# Side-chain swaps in a minibinder against a Lar family protein

The target is a restriction alleviation protein of the Lar family, from Maricaulaceae.

Target sequence: MTIEEFKYMLPCPICGGQFQCGPHRYEGHTLDVYRVHVCGGCELGNHDGWGREHEAKLIALCERNGESIPERLPNGLLPFNPPRRRG

Starting binder sequence: DKIIRVGFVVFTIKTKDGKIFEIVVELVYDEDDDKEFSRALTLELFTEPMLENLGVEFSFDEKNAIFTINVDSNEMGEFIIQVIKDFVKDNLLQ

Structure prediction before any mutation:
Amino acid sequence: MTIEEFKYMLPCPICGGQFQCGPHRYEGHTLDVYRVHVCGGCELGNHDGWGREHEAKLIALCERNGESIPERLPNGLLPFNPPRRRG
Amino acid sequence: DKIIRVGFVVFTIKTKDGKIFEIVVELVYDEDDDKEFSRALTLELFTEPMLENLGVEFSFDEKNAIFTINVDSNEMGEFIIQVIKDFVKDNLLQ
Repeated sequence: MTIEEFKYMLPCPICGGQFQCGPHRYEGHTLDVYRVHVCGGCELGNHDGWGREHEAKLIALCERNGESIPERLPNGLLPFNPPRRRG
Repeated sequence: DKIIRVGFVVFTIKTKDGKIFEIVVELVYDEDDDKEFSRALTLELFTEPMLENLGVEFSFDEKNAIFTINVDSNEMGEFIIQVIKDFVKDNLLQ
């Protein structure tokens, strides 16, 4: 099997949609605090803050990861990809 | 705590005939960047489900950032190397 024959699809951990993660096409974005890799659709739809339908899942991820829940944006939504606190 | 702090992720791939492939993926490409944690996390989040999808036995030493991967053939070992290199080229060097 060659790399060109290997198409690897992942389910998005937030929305459940399938997205391609190889070969040569790697979709999505890694979120440091939430410790997940989300699909391009989640990035496009939520980059100004996560839709409230996703909050419970994101809060659960923070708790599982031992992270504090991030400070909400001025619009009241959880930030898409908040920076990890150092130290 | 799953934070990776070593600046590298190591992939050690062992075949049944005793051949060993090793890839060291650097996480810091610029003195001024601060993306090492994100890069390590991206590799972990990519590699674990990729190996599970292939049905390949592996372990991950989170403390030292070492994947140990056991394959049935040299061909599978070389394939995994190419997948990792492709991922790094397209996702981590940007």

All structures and binding effects described here were predicted by computation, and none was measured.

1. The first variant carried L41→W in the binder's first helix, where leucine lay against the target's T30 and R35. It was computed to be highly unfavorable, and the starting design remained the running best. No reliable placement on the target emerged, possibly because tryptophan was too bulky for the space.

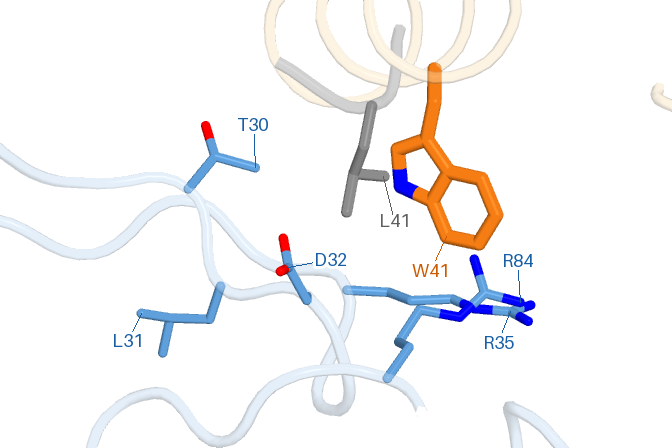
L41→W near target T30, D32 and R35, with the old side chain gray, the new one orange and target residues blue. The close-ups each come from a single predicted structure, whose polar contacts are dashed; the text goes by what most predictions agree on, which may be fewer bonds.

2. N53→L replaced a first-helix asparagine that rested on the target's Y8. This variant was superior by the score and became the running best. Leucine kept that contact, while binder E31 and D34 gained a backbone hydrogen bond and a salt bridge, respectively, with target R84. Leucine suits a helix better than asparagine does, which may have steadied this segment.

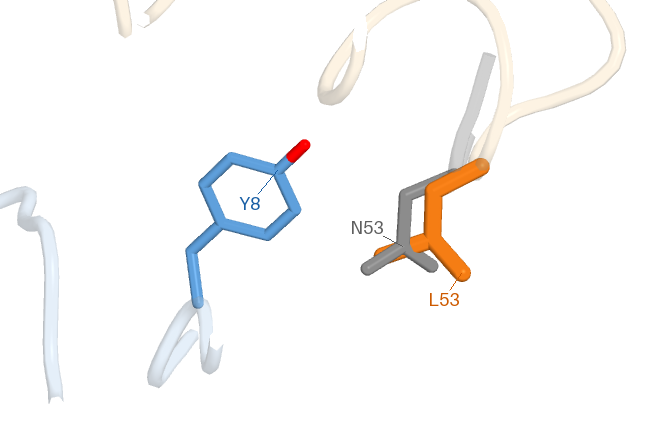
N53→L beside target Y8.

3. F37→Q removed a first-helix ring that lay against the target's D32, R35 and R84. The swap was predicted to diminish binding. Glutamine only grazed R84, and the links from binder E31 and D34 to that arginine disappeared. A flat aromatic face can stack against arginine, and the flexible amide was probably a poor substitute.

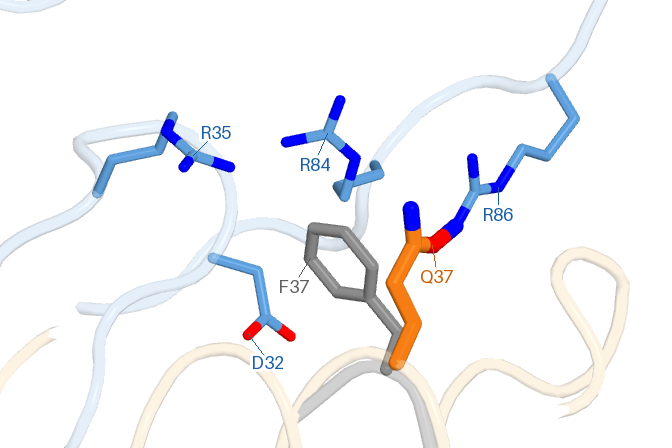
F37→Q with target D32, R35, R84 and R86.

4. In F46→Y + E62→L, the first-helix phenylalanine had touched the target's Y8 and C21, and the loop glutamate had brushed its R35. The pair was far inferior by the score. Both new residues kept those contacts, but binder P49 lost its hold on target Y8. The added hydroxyl or the lost negative charge could have been costly, and the variant did not separate them.

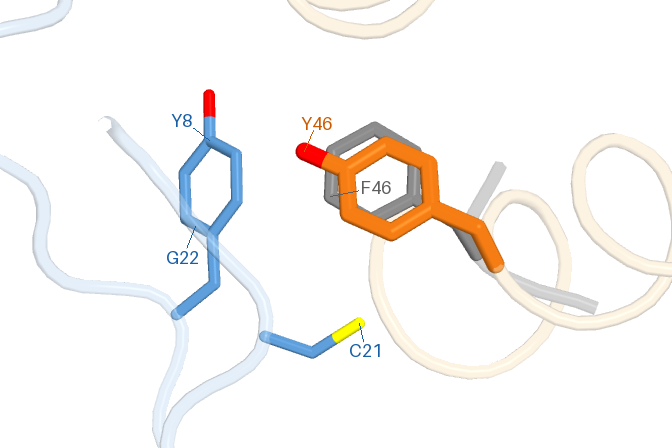
F46→Y with target Y8, C21 and G22.

5. K2→L + E48→I changed residues in the binder's first strand and first helix, neither in lasting contact with the target. Predicted to boost binding, the variant became the running best, now holding both swaps along with L53. The new side chains also stayed off the target. Binder F46 shifted from target Y8 toward G22 and P23, binder V83 reached P23, and binder P49 left Y8. Any benefit was presumably indirect and could not be assigned to either swap.

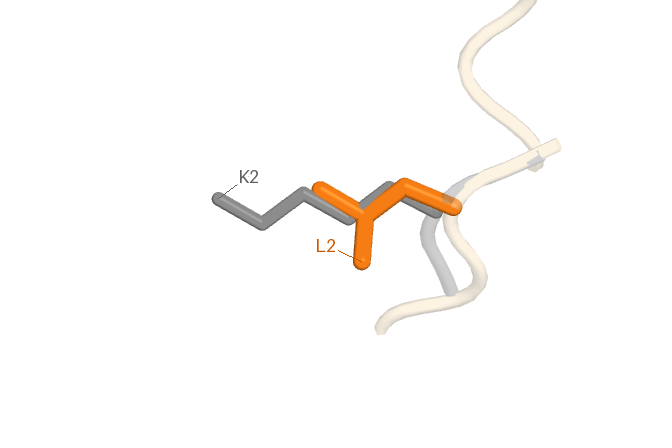
K2→L, with no target residue near enough to draw.

6. L45→N + F79→L altered a first-helix leucine touching the target's V36 and a second-helix ring touching its I3 and F6. The combination was computed to be unfavorable. N45 reached T30, V36 and H37 of the target, but L79 retained only F6, and binder D86 lost its hydrogen bond to target H24. Partly burying a polar amide or thinning the hydrophobic cover on I3 may have outweighed the added contacts.

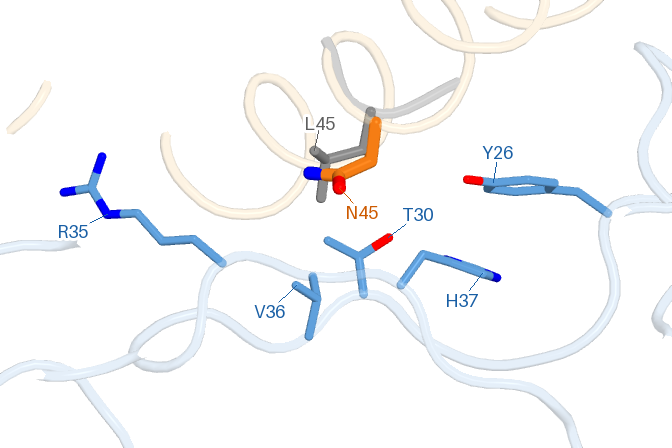
L45→N among target Y26, T30, R35, V36 and H37.

7. L53→Q exchanged a leucine that by now touched both F6 and Y8 of the target. The score was essentially unchanged, and the running best kept leucine. Glutamine held Y8 but let go of F6. Since both residues are longer than asparagine and sit well in helices, reach or helix preference may have mattered more here than hydrophobicity.

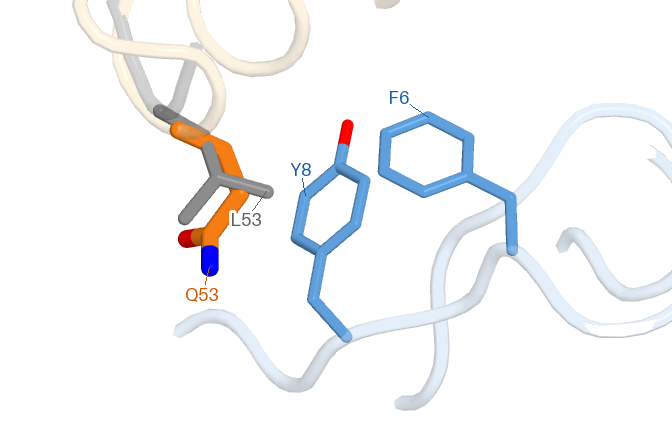
L53→Q beside target F6 and Y8.

8. M50→R replaced a first-helix methionine resting on the target's F6. It was predicted to diminish binding sharply. Arginine contacted target Y8 instead and hydrogen-bonded to the backbone of C21, while binder F46 and V83 lost touch with target P23. A large charged group probably disrupted this hydrophobic patch by more than a hydrogen bond could repay.

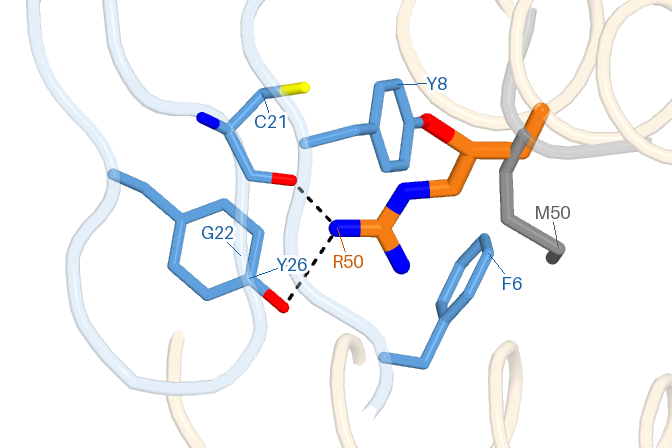
M50→R with target F6, Y8, C21, G22 and Y26.

9. F37→W + F79→A enlarged the ring lying against the target's D32, R35 and R84 and removed the one covering its I3 and F6. By the score, the variant was greatly inferior. Tryptophan preserved the contacts at 37, whereas alanine scarcely reached I3 and left F6. The gap at 79 was a plausible cause, although tryptophan was not tested alone.

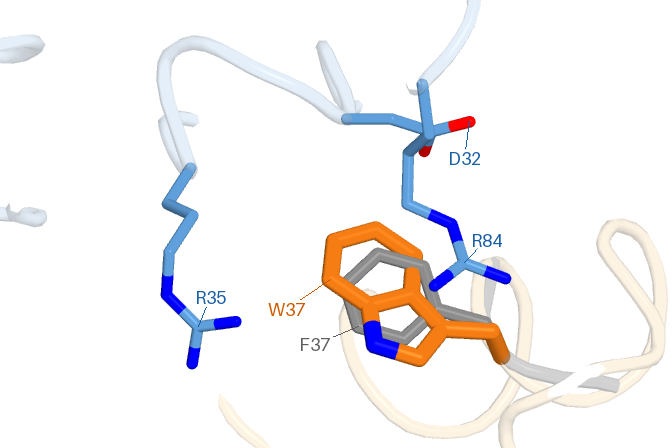
F37→W against target D32, R35 and R84.

10. F37→V + L41→D changed neighbors on one face of the first helix, which together had covered the target's T30, D32, R35 and R84. The result was computed to be strongly unfavorable. The binder had no dependable docked position. Valine offered much less surface than the ring, and aspartate may have been repelled by target D32, so either could have contributed.

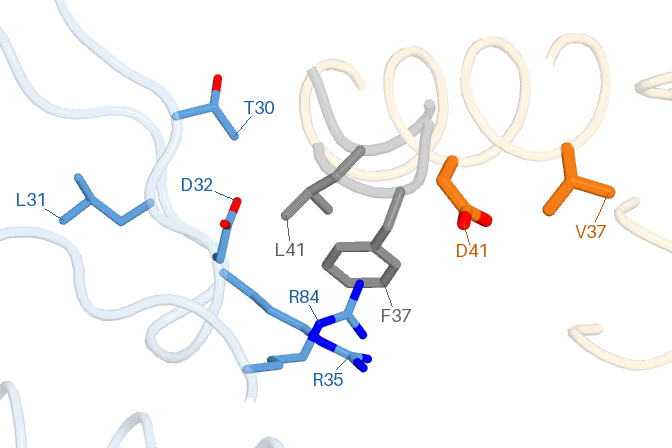
F37→V + L41→D near target T30, L31, D32, R35 and R84.

11. L53→E + F79→L involved residues that both touched the target's F6, with L53 also on its Y8 and F79 on its I3. This variant was inferior by the score. Glutamate kept only Y8, and leucine made just glancing contact with I3. With both withdrawn from F6, poorer hydrophobic coverage was a likely reason, though the new charge may also have mattered.

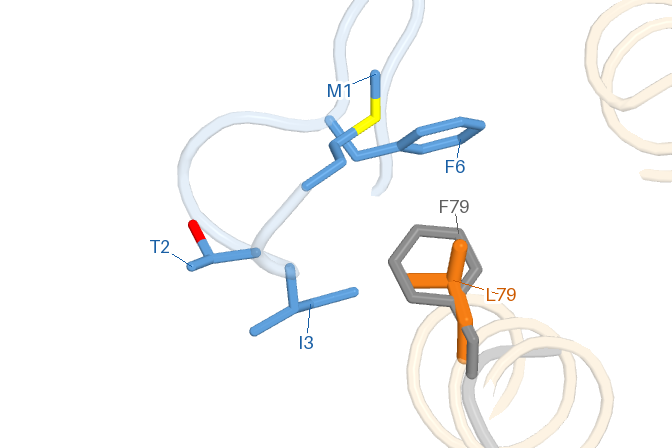
F79→L near target M1, T2, I3 and F6.

12. L53→P + L54→I replaced adjacent first-helix leucines, the former touching the target's F6 and Y8 and the latter its F6. A large drop in binding was predicted. Neither new residue held a contact, and binder F46 came away from target G22, P23 and Y26. Proline lacks the backbone hydrogen that a helix needs and may have distorted it, but isoleucine's share remained unknown.

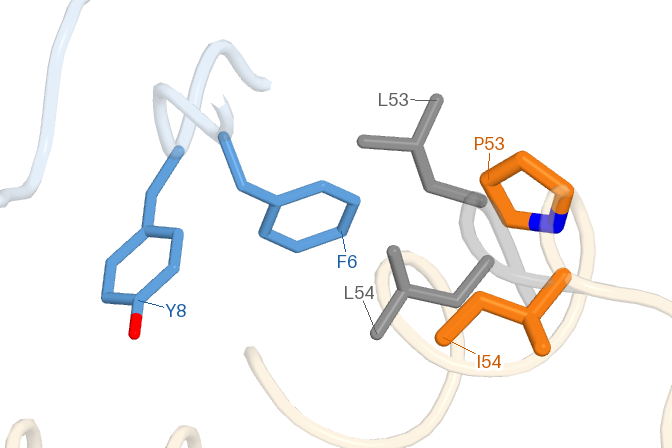
L53→P + L54→I near target F6 and Y8.

13. K85→E reversed the charge of a second-helix residue that had no persistent contact with the target. The swap was computed to be favorable and joined L2, I48 and L53 in the running best. Glutamate made no lasting contact either, and the rest of the interface was unchanged, so the contacts did not explain the gain.

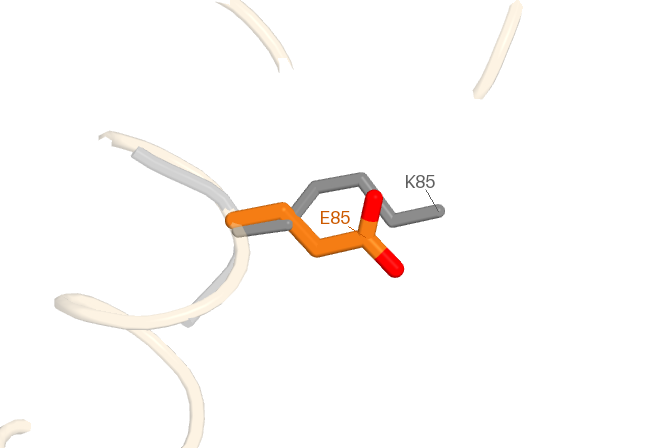
K85→E, with no target residue close enough to show.

14. L41→V shortened the side chain nestled against the target's T30, D32 and R35. It was predicted to diminish binding. Valine only skimmed T30 and R35, and the hydrogen bond from binder T42 to target T30 was lost. Together with the tryptophan result, this suggested a space well matched to leucine in size and shape.

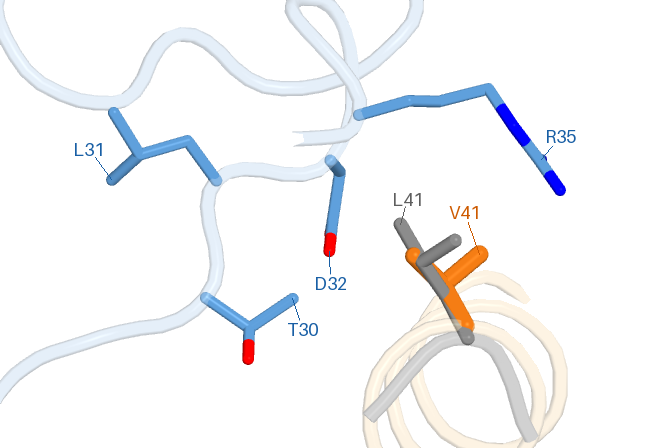
L41→V with target T30, L31, D32 and R35.

15. F37→L + T42→V replaced the ring against the target's D32, R35 and R84, along with a first-helix threonine that touched its Y26 and hydrogen-bonded to its T30. The pair was far inferior by the score. The binder shifted on the target, with leucine hardly reaching R84 and valine making no stable contact. Valine resembles threonine in shape but has no hydroxyl, so the lost hydrogen bond, the lost ring or both could have loosened the helix.

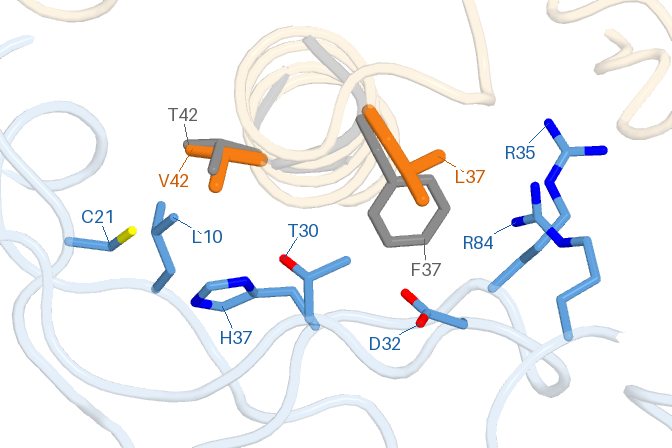
F37→L + T42→V near target T30, D32, R35 and R84, with the old binder laid onto the new pose.

16. F37→E put a negative charge in place of the ring that lay against the target's D32, R35 and R84. This was computed to be very unfavorable. Glutamate formed salt bridges with target R84 and R86, but the contacts with D32 and R35 vanished, as did the links from binder E31 and D34 to R84. Salt bridges exposed to water are often worth little, and these apparently could not replace the ring's broad packing.

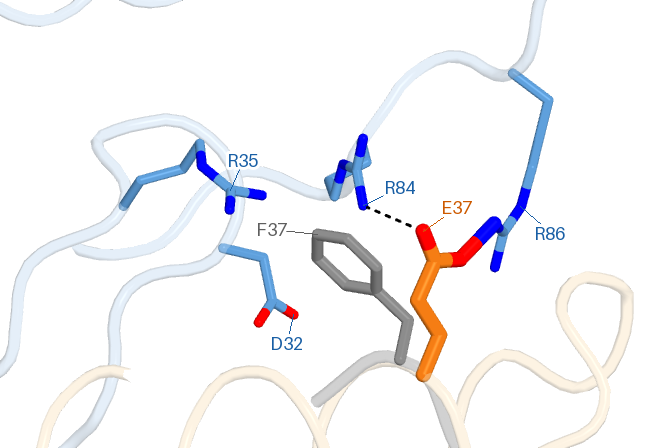
F37→E with target D32, R35, R84 and R86.

The best design overall was variant 13, carrying K2→L + E48→I + N53→L + K85→E. It was far superior to the start by the score, and its interface was predicted with confidence.

Final binder sequence: DLIIRVGFVVFTIKTKDGKIFEIVVELVYDEDDDKEFSRALTLELFTIPMLELLGVEFSFDEKNAIFTINVDSNEMGEFIIQVIEDFVKDNLLQ

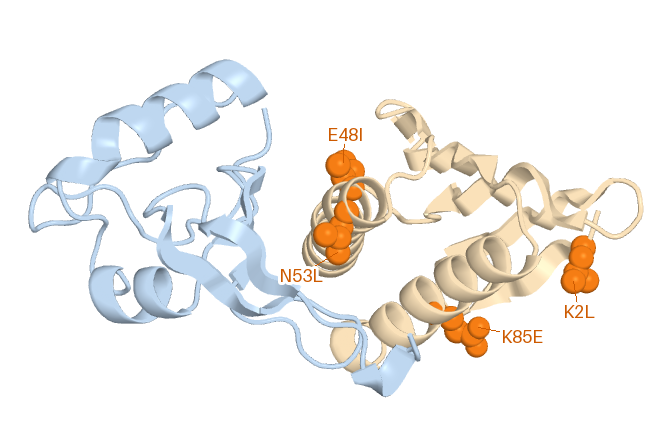
The whole final complex, with the target pale blue, the binder pale orange and the side chains that differ from the start as orange spheres.

Against this target, the predictions favor a binder whose two helices present well-fitted hydrophobic side chains, edged by polar contacts. On the first helix, they favor phenylalanine at 37 against the target's D32, R35 and R84, and leucine at 41 against its T30, D32 and R35. Around the target's I3, F6 and Y8, they favor methionine at binder position 50 and leucine or glutamine at 53. Binder F79, T42, L45, F46 and L54 also appear worth keeping, though each was changed only in combination.

The modelled polar contacts join binder D34 to target R84, S38 to target D32, T42 to target T30, and D86 and D90 to target H24. Most were never tested directly. Binder positions away from the interface also deserve attention, since L2 with I48, and then E85, improved predicted binding without steady contact with the target.

The predictions argue against polar or charged replacements at binder position 37, a bulkier or shorter residue at 41, arginine at 50 and, less certainly, a smaller residue at 79 or proline at 53. In these models, new salt bridges and hydrogen bonds did not make up for lost hydrophobic packing.